# Editing a nanobody against a ribosomal L7Ae family protein

The target was a ribosomal L7Ae/L30e/S12e/Gadd45 family protein from Alkalibacillus, and the binder was a 126-residue nanobody.

Target sequence: MSYEKVVKAQKRLKIGAKQVQKAIKHGEALEVVIATDAERHVTDKIVDVAENHQIPVIEVDSMKELGQASGIDVNAATVAITK

Starting nanobody: QVQLQESGGGLVQAGGSLRLSCAASERTSSIKTMGWFRQGPGKEREFAAAISGRSGKTYYADSVKGRFTISRDNDKNTVYLQMNSLKPDDTAVYYCAATEVYGPLYLANEANVDYWGQGTQVTVSS

This is the structural model for those sequences.
């Protein structure tokens, strides 16, 4: 379910905790994806910021798969799907 | 299959209090946000309250804010709605609702609800 949305949104992605938080705060994020095998303190921060800005958060199970879906060669803890 | 079971409804005098509970019939990690909707006589079903299963953040409809408190059990897929200072206008069937996405405001849109309970009647007499 969730990885396909990321694959389809290739040009409309922000990748990584800092970029995702910035996208949320700037009103650019439509949805946020987090990987459950990422460090909990990282994903807790993202969920907190997203929920404070009323942005839905979708969980996926693998940083590796999320990185691959995002088109990068490394793991991704979180991505934002933007406008 | 996820089933939501409400309990705690009943008859109460205006100004009184009532506590509703909603439990999932099965443990499931797919439920991320839970909350309550209500439908009064002759009215459309409307959102009342929601709570995130991860952050514990809440969101309330203006009509219940300050009088209702939503909470959850950390070890179980159970949420509670404490209803204080009840008014006759609070008379409704109260439905437990849940979604697979984190976001109390996300759940507030009825179209985003993935699972519904059967409903429990709350009647507030004047």
């Amino acid at each position: 379910m969730s990885y396909e949305k990321v694959v389809k949104a290739q040009k409309r992605l922000k990748i990584g905790a800092k970029q995702v938080q910035k996208a949320i705060k700037h009103g650019e994020a439509l949805e946020v994806v987090i990987a459950t095998d990422a460090e909990r303190h990282v994903t807790d921060k993202i969920v907190d910021v997203a929920e404070n800005h009323q942005i839905p958060v979708i969980e996926v199970d693998s940083m590796k798969e999320l990185g691959q879906a995002s088109g990068i060669d490394v793991n991704a803890a979180t991505v934002a799907i933007t406008k | 299959q996820v089933q939501l079971q409400e309990s705690g409804g009943g008859l109460v005098q205006a100004g009184g209090s009532l506590r509703l509970s909603c439990a999932a019939s099965e443990r499931t990690s797919s439920i991320k946000t839970m909350g309550w909707f209500r439908q009064g006589p002759g009215k459309e079903r409307e959102f009342a309250a929601a709570i995130s299963g991860r952050s514990g953040k809440t969101y309330y409809a203006d009509s219940v804010k300050g009088r209702f408190t939503i909470s959850r059990d950390n070890d179980k897929n159970t949420v509670y709605l404490q209803m204080n200072s009840l008014k006759p206008d609070d008379t409704a069937v109260y439905y437990c609702a849940a979604t697979e996405v984190y976001g109390p405001l996300y759940l507030a849109n009825e179209a985003n609800v993935d699972y519904w309970g059967q409903g429990t009647q709350v009647t507030v007499s004047s």

All structures and effects on binding were computed, not measured. Numbering runs sequentially along each chain and follows no antibody scheme.

## The site

The site on the target comprised a largely acidic helical face (Asp44, Val47, Asp48, Glu51, Asn52), a loop (Gln54, Ile55, Pro56) and strand residues (Ile34, Val57, Ile58, Glu59).

The nanobody's CDR2 met the helix through Ser52, Arg54, Ser55 and Lys57. Its CDR3 covered the loop and strand with Val101, Tyr102, Leu105 and Tyr106, while Lys32 of CDR1 paired with target Glu59. This design was the first running best. All edits below refer to nanobody positions.

## Gly103Ser

Gly103Ser, in CDR3, was predicted to weaken binding and was dropped. The glycine had only grazed target Glu51, yet the serine mutant could not be placed reliably on the target. Perhaps the loop needed glycine's small size or backbone freedom.

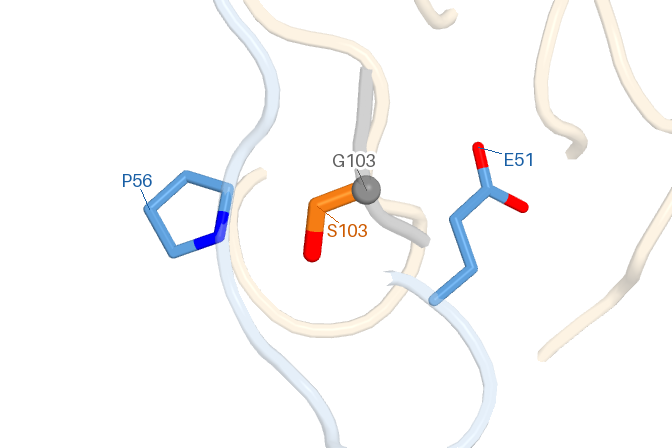
Gly103Ser, with the old residue in gray, the new side chain in orange, and target Glu51 and Pro56 in blue. Only one of the repeated predictions is pictured each time, with dashes for its possible hydrogen bonds; some don't hold up in repeat predictions, and the text doesn't count them.

## Lys32Thr and Lys57Tyr

Lys32Thr in CDR1 and Lys57Tyr in CDR2 together reduced predicted binding. Lys32 had formed a salt bridge with target Glu59, and Lys57 had one with target Asp48, plus a hydrogen bond to target Asn52. The mutant's position was uncertain. Losing two positive charges against an acidic surface was a plausible cause, and both lysines stayed.

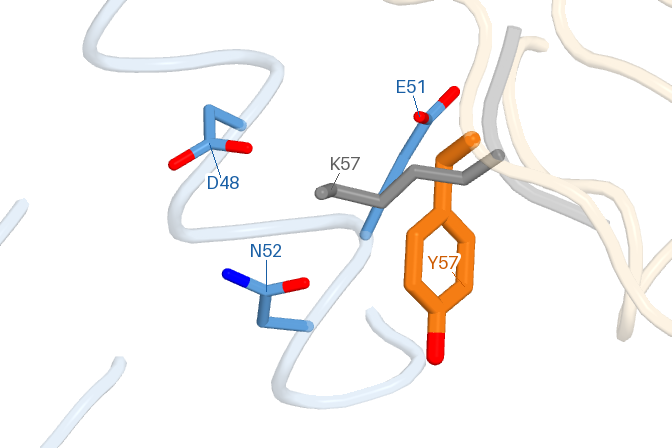
Lys57Tyr beside target Asp48, Glu51 and Asn52.

## Lys57Asp and Gly103Arg

With Lys57Asp and Gly103Arg, the modelled interaction got weaker, and neither edit was kept. No dependable complex emerged. Aspartate may have been repelled by target Asp48, the lysine's former partner, while arginine may have crowded CDR3.

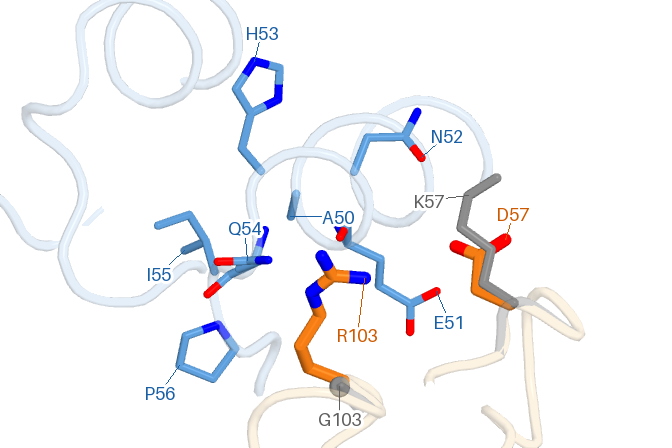
Lys57Asp and Gly103Arg, laid onto the earlier design's pose, with target residues Ala50 through Pro56.

## Gly103Ala

The Gly103Ala mutant was predicted to bind worse and had no well-defined binding mode. Even an added methyl group was unfavorable near target Glu51. As with serine, this suggested a need for glycine's compactness or flexibility, and Gly103 remained.

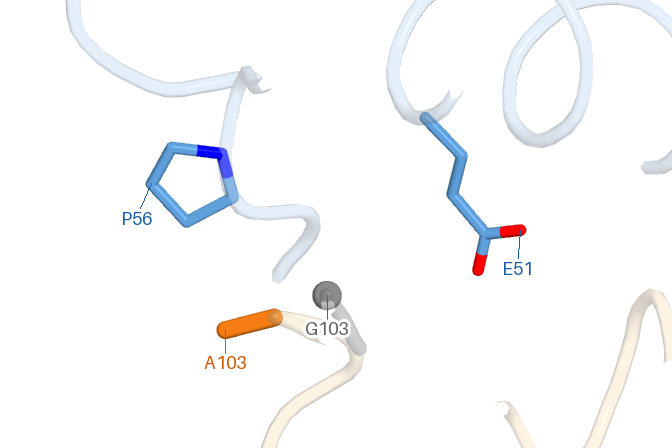
Gly103Ala with target Glu51 and Pro56.

## Arg54Lys and Tyr102Asn

For Arg54Lys in CDR2 with Tyr102Asn in CDR3, the predicted effect was negative. Arg54 had formed salt bridges with target Asp44 and Glu59, while Tyr102 had lain against target Val57 and Glu59, hydrogen-bonding to both. The mutant gave no trustworthy contacts and was dropped. Lysine preserved the charge, but its shorter reach or the loss of the aromatic ring could have mattered.

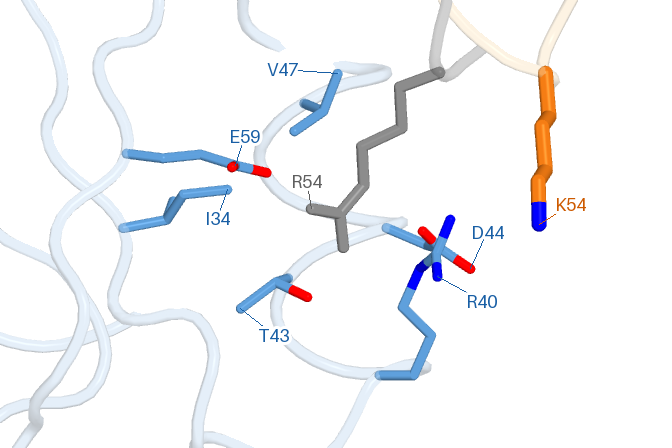
Arg54Lys, laid onto the earlier design's pose, near target Arg40, Thr43, Asp44, Val47 and Glu59.

## Ser52Asp

Ser52Asp, in CDR2, reduced predicted binding, so the starting design remained the running best. The serine had hydrogen-bonded to target Glu51, whereas the mutant found no clear placement. Replacing a hydrogen-bond donor with a carboxylate probably set two negative charges against each other.

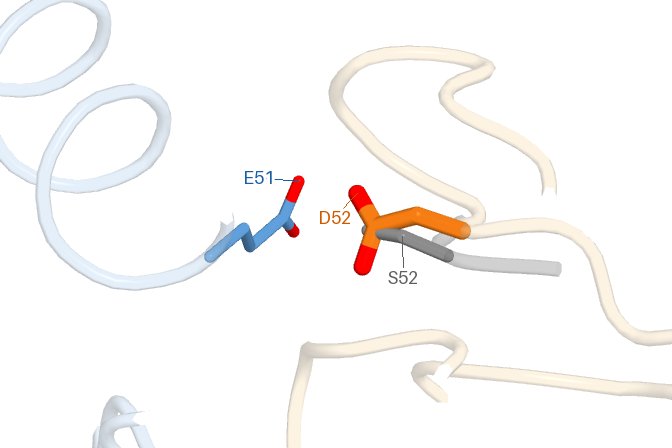
Ser52Asp beside target Glu51.

## Pro104Ala

Pro104Ala, in CDR3, was predicted to strengthen binding greatly and was carried forward in the new running best. Proline and alanine both made only glancing contact with target Glu51, so the contacts did not explain the gain. Removing proline's ring may have let the loop settle more favorably.

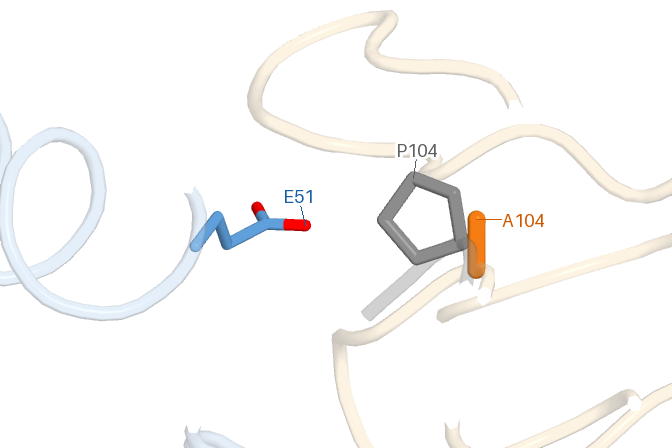
Pro104Ala near target Glu51.

## Tyr106Phe

Tyr106Phe, in CDR3, made the modelled interaction much weaker and was discarded. The tyrosine had rested on target Pro56. Phenylalanine kept the ring, yet the complex became uncertain. The hydroxyl therefore seemed important, although the contacts showed no target partner for it.

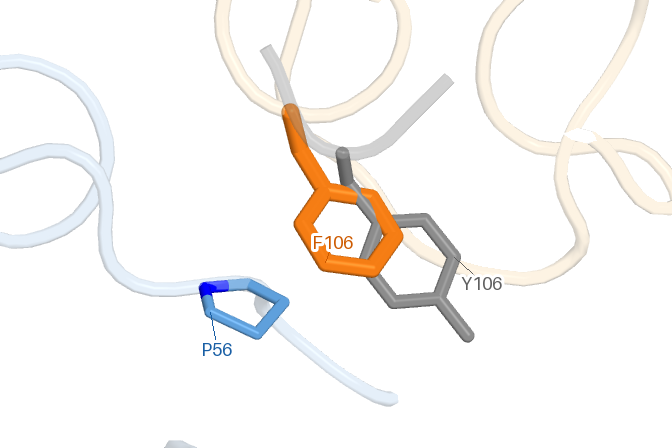
Tyr106Phe beside target Pro56.

## Ser55Ala and Tyr102Leu

The mutant carrying Ser55Ala in CDR2 and Tyr102Leu in CDR3 was predicted to bind far worse. Ser55 had hydrogen-bonded to target Glu51, and Tyr102 to target Glu59. Neither new side chain could donate such a bond, which may explain why no convincing complex formed. Their separate effects were unknown, and both edits were dropped.

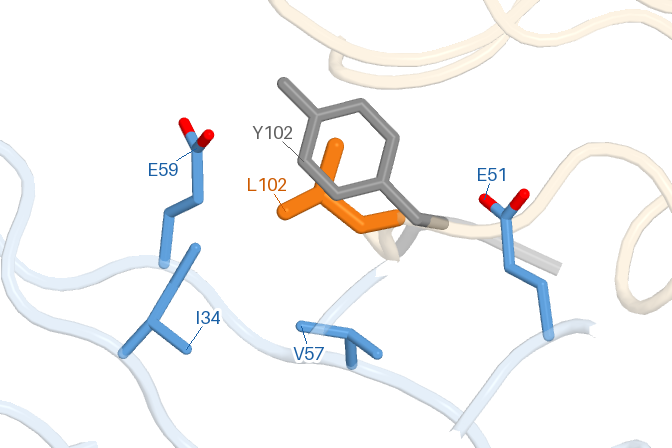
Tyr102Leu with target Ile34, Glu51, Val57 and Glu59.

## Ser52Phe

Ser52Phe had a strongly negative predicted effect and was not kept. It removed the hydroxyl that had bonded to target Glu51, and the nanobody's placement became unreliable. Together with the aspartate result, this suggested that the position needed a small hydrogen-bond donor.

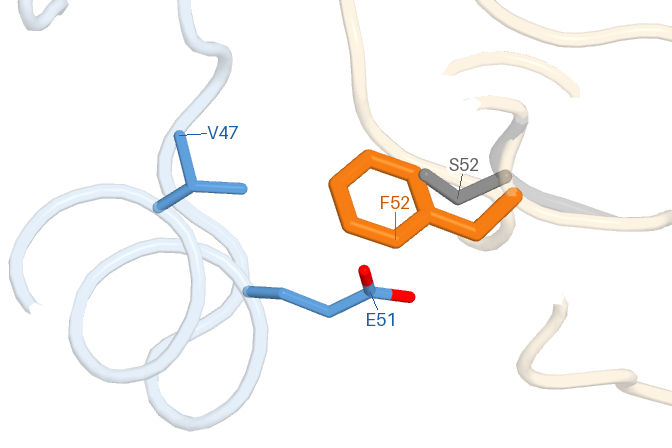
Ser52Phe near target Val47 and Glu51.

## Arg54Val and Ala104Gly

Combining Arg54Val with Ala104Gly sharply reduced predicted binding, leaving the running best as it was. The new contacts could not be established. Valine could not replace arginine's salt bridges to target Asp44 and Glu59, and glycine may have made CDR3 too mobile, so either edit could have been responsible.

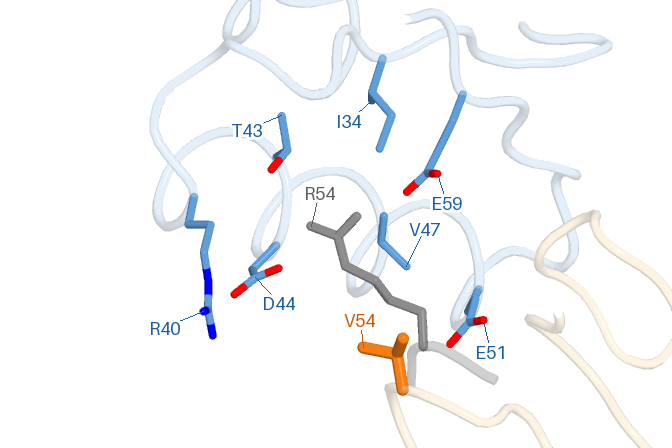
Arg54Val among target Arg40, Thr43, Asp44, Val47 and Glu59.

## Arg54His

With Arg54His, the modelled interaction got much stronger, and the edit joined Pro104Ala in the running best. Arginine had made two salt bridges and a hydrogen bond to target Thr43, but it also sat near the like charge of target Arg40. Histidine lay against target Asp44 and Val47 and hydrogen-bonded to target Asp48.

Elsewhere, nanobody Ser55 gained a backbone hydrogen bond to target Glu51, and nanobody Tyr102 reached target Val47. Less repulsion and a closer fit on the helix probably outweighed the lost salt bridges.

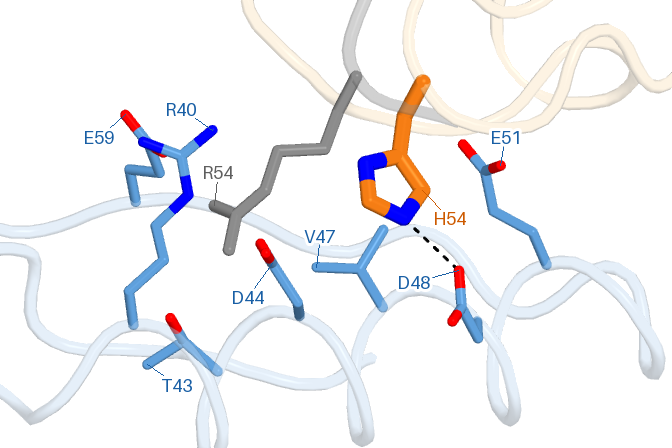
Arg54His with target Arg40, Asp44, Val47, Asp48, Glu51 and Glu59.

## Leu105Val

Leu105Val, in CDR3, left predicted binding essentially unchanged and was not adopted. Both side chains leaned on target Gln54, so the smaller one apparently sufficed. Nanobody Lys57 regained a hydrogen bond to target Asn52 that the running best lacked, while nanobody Ser55 lost its backbone bond to target Glu51.

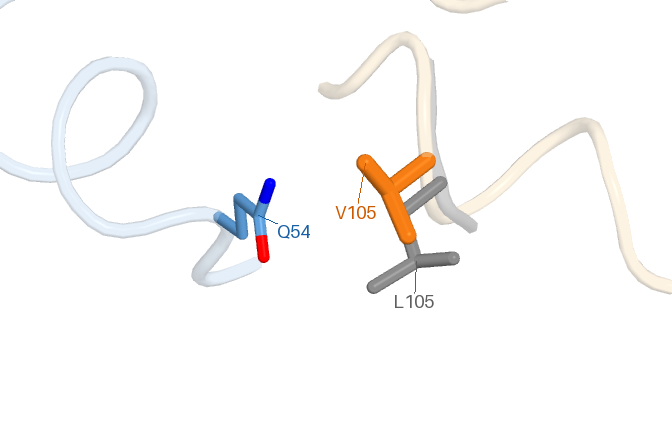
Leu105Val beside target Gln54.

## His54Leu and Leu105Pro

His54Leu with Leu105Pro was predicted to weaken binding greatly, and the pair was discarded. Leucine at position 54 still touched target Val47 but lost histidine's contacts with target Asp44 and Asp48. The backbone bond from nanobody Ser55 also disappeared. Proline maintained contact with target Gln54, though it may have strained CDR3, so the loss could not be assigned to position 54 alone.

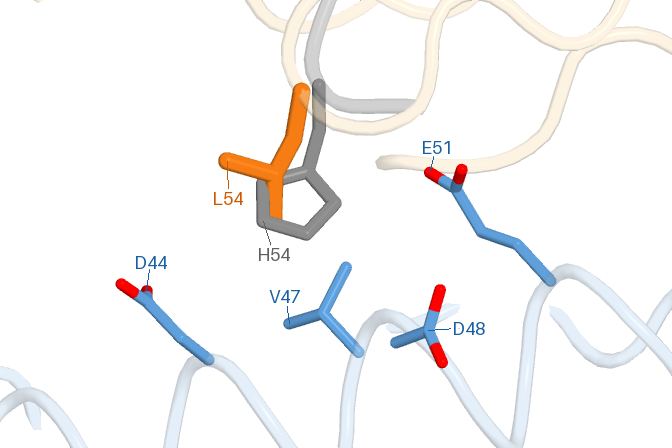
His54Leu with target Asp44, Val47, Asp48 and Glu51.

## His54Tyr and Tyr102His

For His54Tyr and Tyr102His together, the predicted effect was strongly negative, and neither was retained. Tyr54 lay across target Asp44, Val47 and Asp48, hydrogen-bonding to the Asp44 backbone instead of to Asp48. His102 reproduced the contacts of Tyr102, while nanobody Ser55 lost its backbone bond. With so much preserved, the contacts did not fully explain the size of the decline.

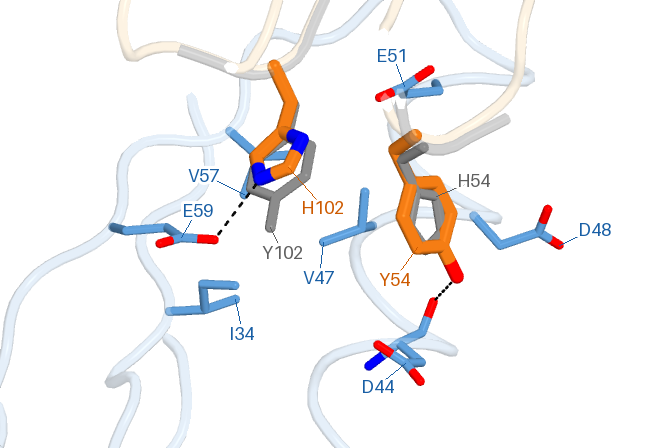
His54Tyr and Tyr102His with target Asp44, Val47, Asp48, Val57 and Glu59.

## Ser52Asn and Leu105Tyr

The mutant with Ser52Asn and Leu105Tyr was predicted to bind much worse and was set aside. Serine had bonded to target Glu51 and leucine had touched target Gln54, but their replacements gave no settled complex. Asparagine can also donate hydrogen bonds, so extra bulk at either position was a possible cause.

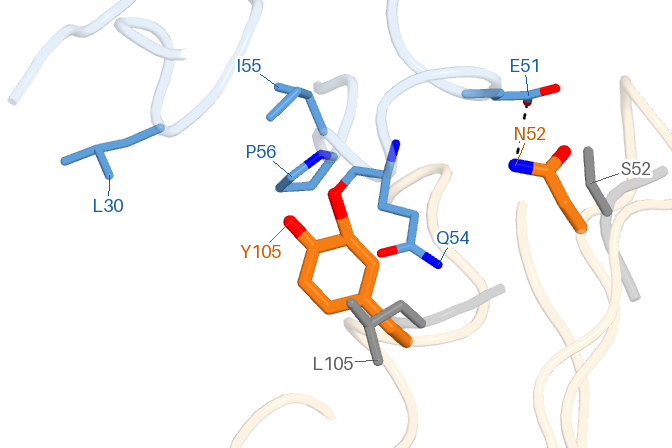
Ser52Asn and Leu105Tyr near target Leu30, Glu51, Gln54, Ile55 and Pro56.

## His54Tyr

On its own, His54Tyr greatly reduced predicted binding, so histidine stayed. The mutant could not be positioned with confidence, showing that this edit was harmful even without Tyr102His. The larger ring probably fitted poorly where histidine had met target Asp44, Val47 and Asp48.

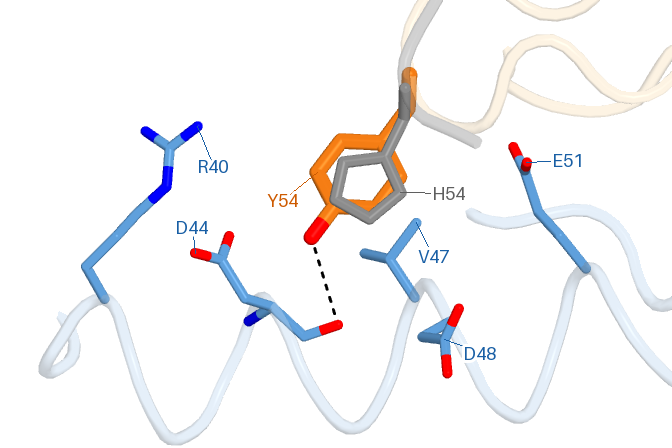
His54Tyr with target Arg40, Asp44, Val47, Asp48 and Glu51.

## Ser30Arg and Gly53Leu

Ser30Arg in CDR1 and Gly53Leu in CDR2 improved predicted binding, and both entered the running best. Neither position touched the target consistently before or after. Nanobody Lys57 regained its hydrogen bond to target Asn52 and nanobody Ser55 lost its backbone bond, but the same exchange had accompanied the neutral Leu105Val.

The contacts thus left the gain unexplained. Long-range attraction to the acidic site or a less flexible CDR2 were possibilities, and neither edit was tested alone.

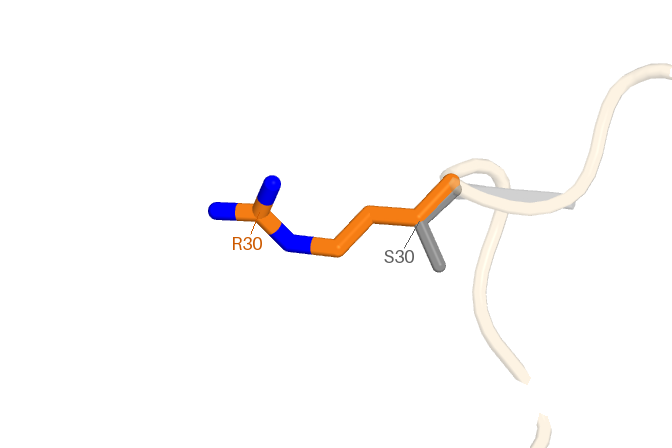
Ser30Arg, with no target residue close enough to be drawn.

## The final design

The overall best design carried Ser30Arg, Gly53Leu, Arg54His and Pro104Ala. It was predicted to bind far better than the start, with a confidently modelled interface.

Final nanobody: QVQLQESGGGLVQAGGSLRLSCAASERTSRIKTMGWFRQGPGKEREFAAAISLHSGKTYYADSVKGRFTISRDNDKNTVYLQMNSLKPDDTAVYYCAATEVYGALYLANEANVDYWGQGTQVTVSS

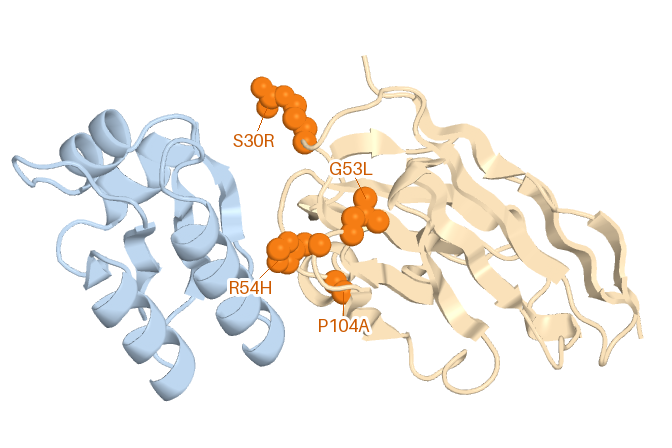
The final complex, with the target in pale blue, the nanobody in pale orange, and side chains that differ from the start as orange spheres.

## What this target wants from a binder

Along the acidic helix, the predictions favored hydrogen-bond donors of suitable size. Nanobody His54 fitted against target Asp44 and Val47 and bonded to Asp48, doing better than either arginine or tyrosine. Nanobody Ser52 and Ser55 supplied small hydroxyl groups to target Glu51. Two nanobody lysines completed the polar contacts, with Lys57 meeting target Glu51 and Asn52, and Lys32 pairing with target Glu59.

Along the strand and loop, the favored design used aromatic and aliphatic side chains. Nanobody Tyr102 paired its backbone with target Val57, hydrogen-bonded to target Glu59 and touched target Val47, although it was never edited alone. Nanobody Val101 and Tyr106 covered target Pro56, with tyrosine preferred to phenylalanine. Either leucine or valine served at nanobody position 105, against target Gln54.

Nanobody positions with little direct contact also mattered: the predictions favored glycine at 103, alanine over proline at 104, and Arg30 with Leu53 as a pair. They argued against an acidic or bulky residue at 52, tyrosine at 54, even a small side chain at 103, and replacing both interface lysines.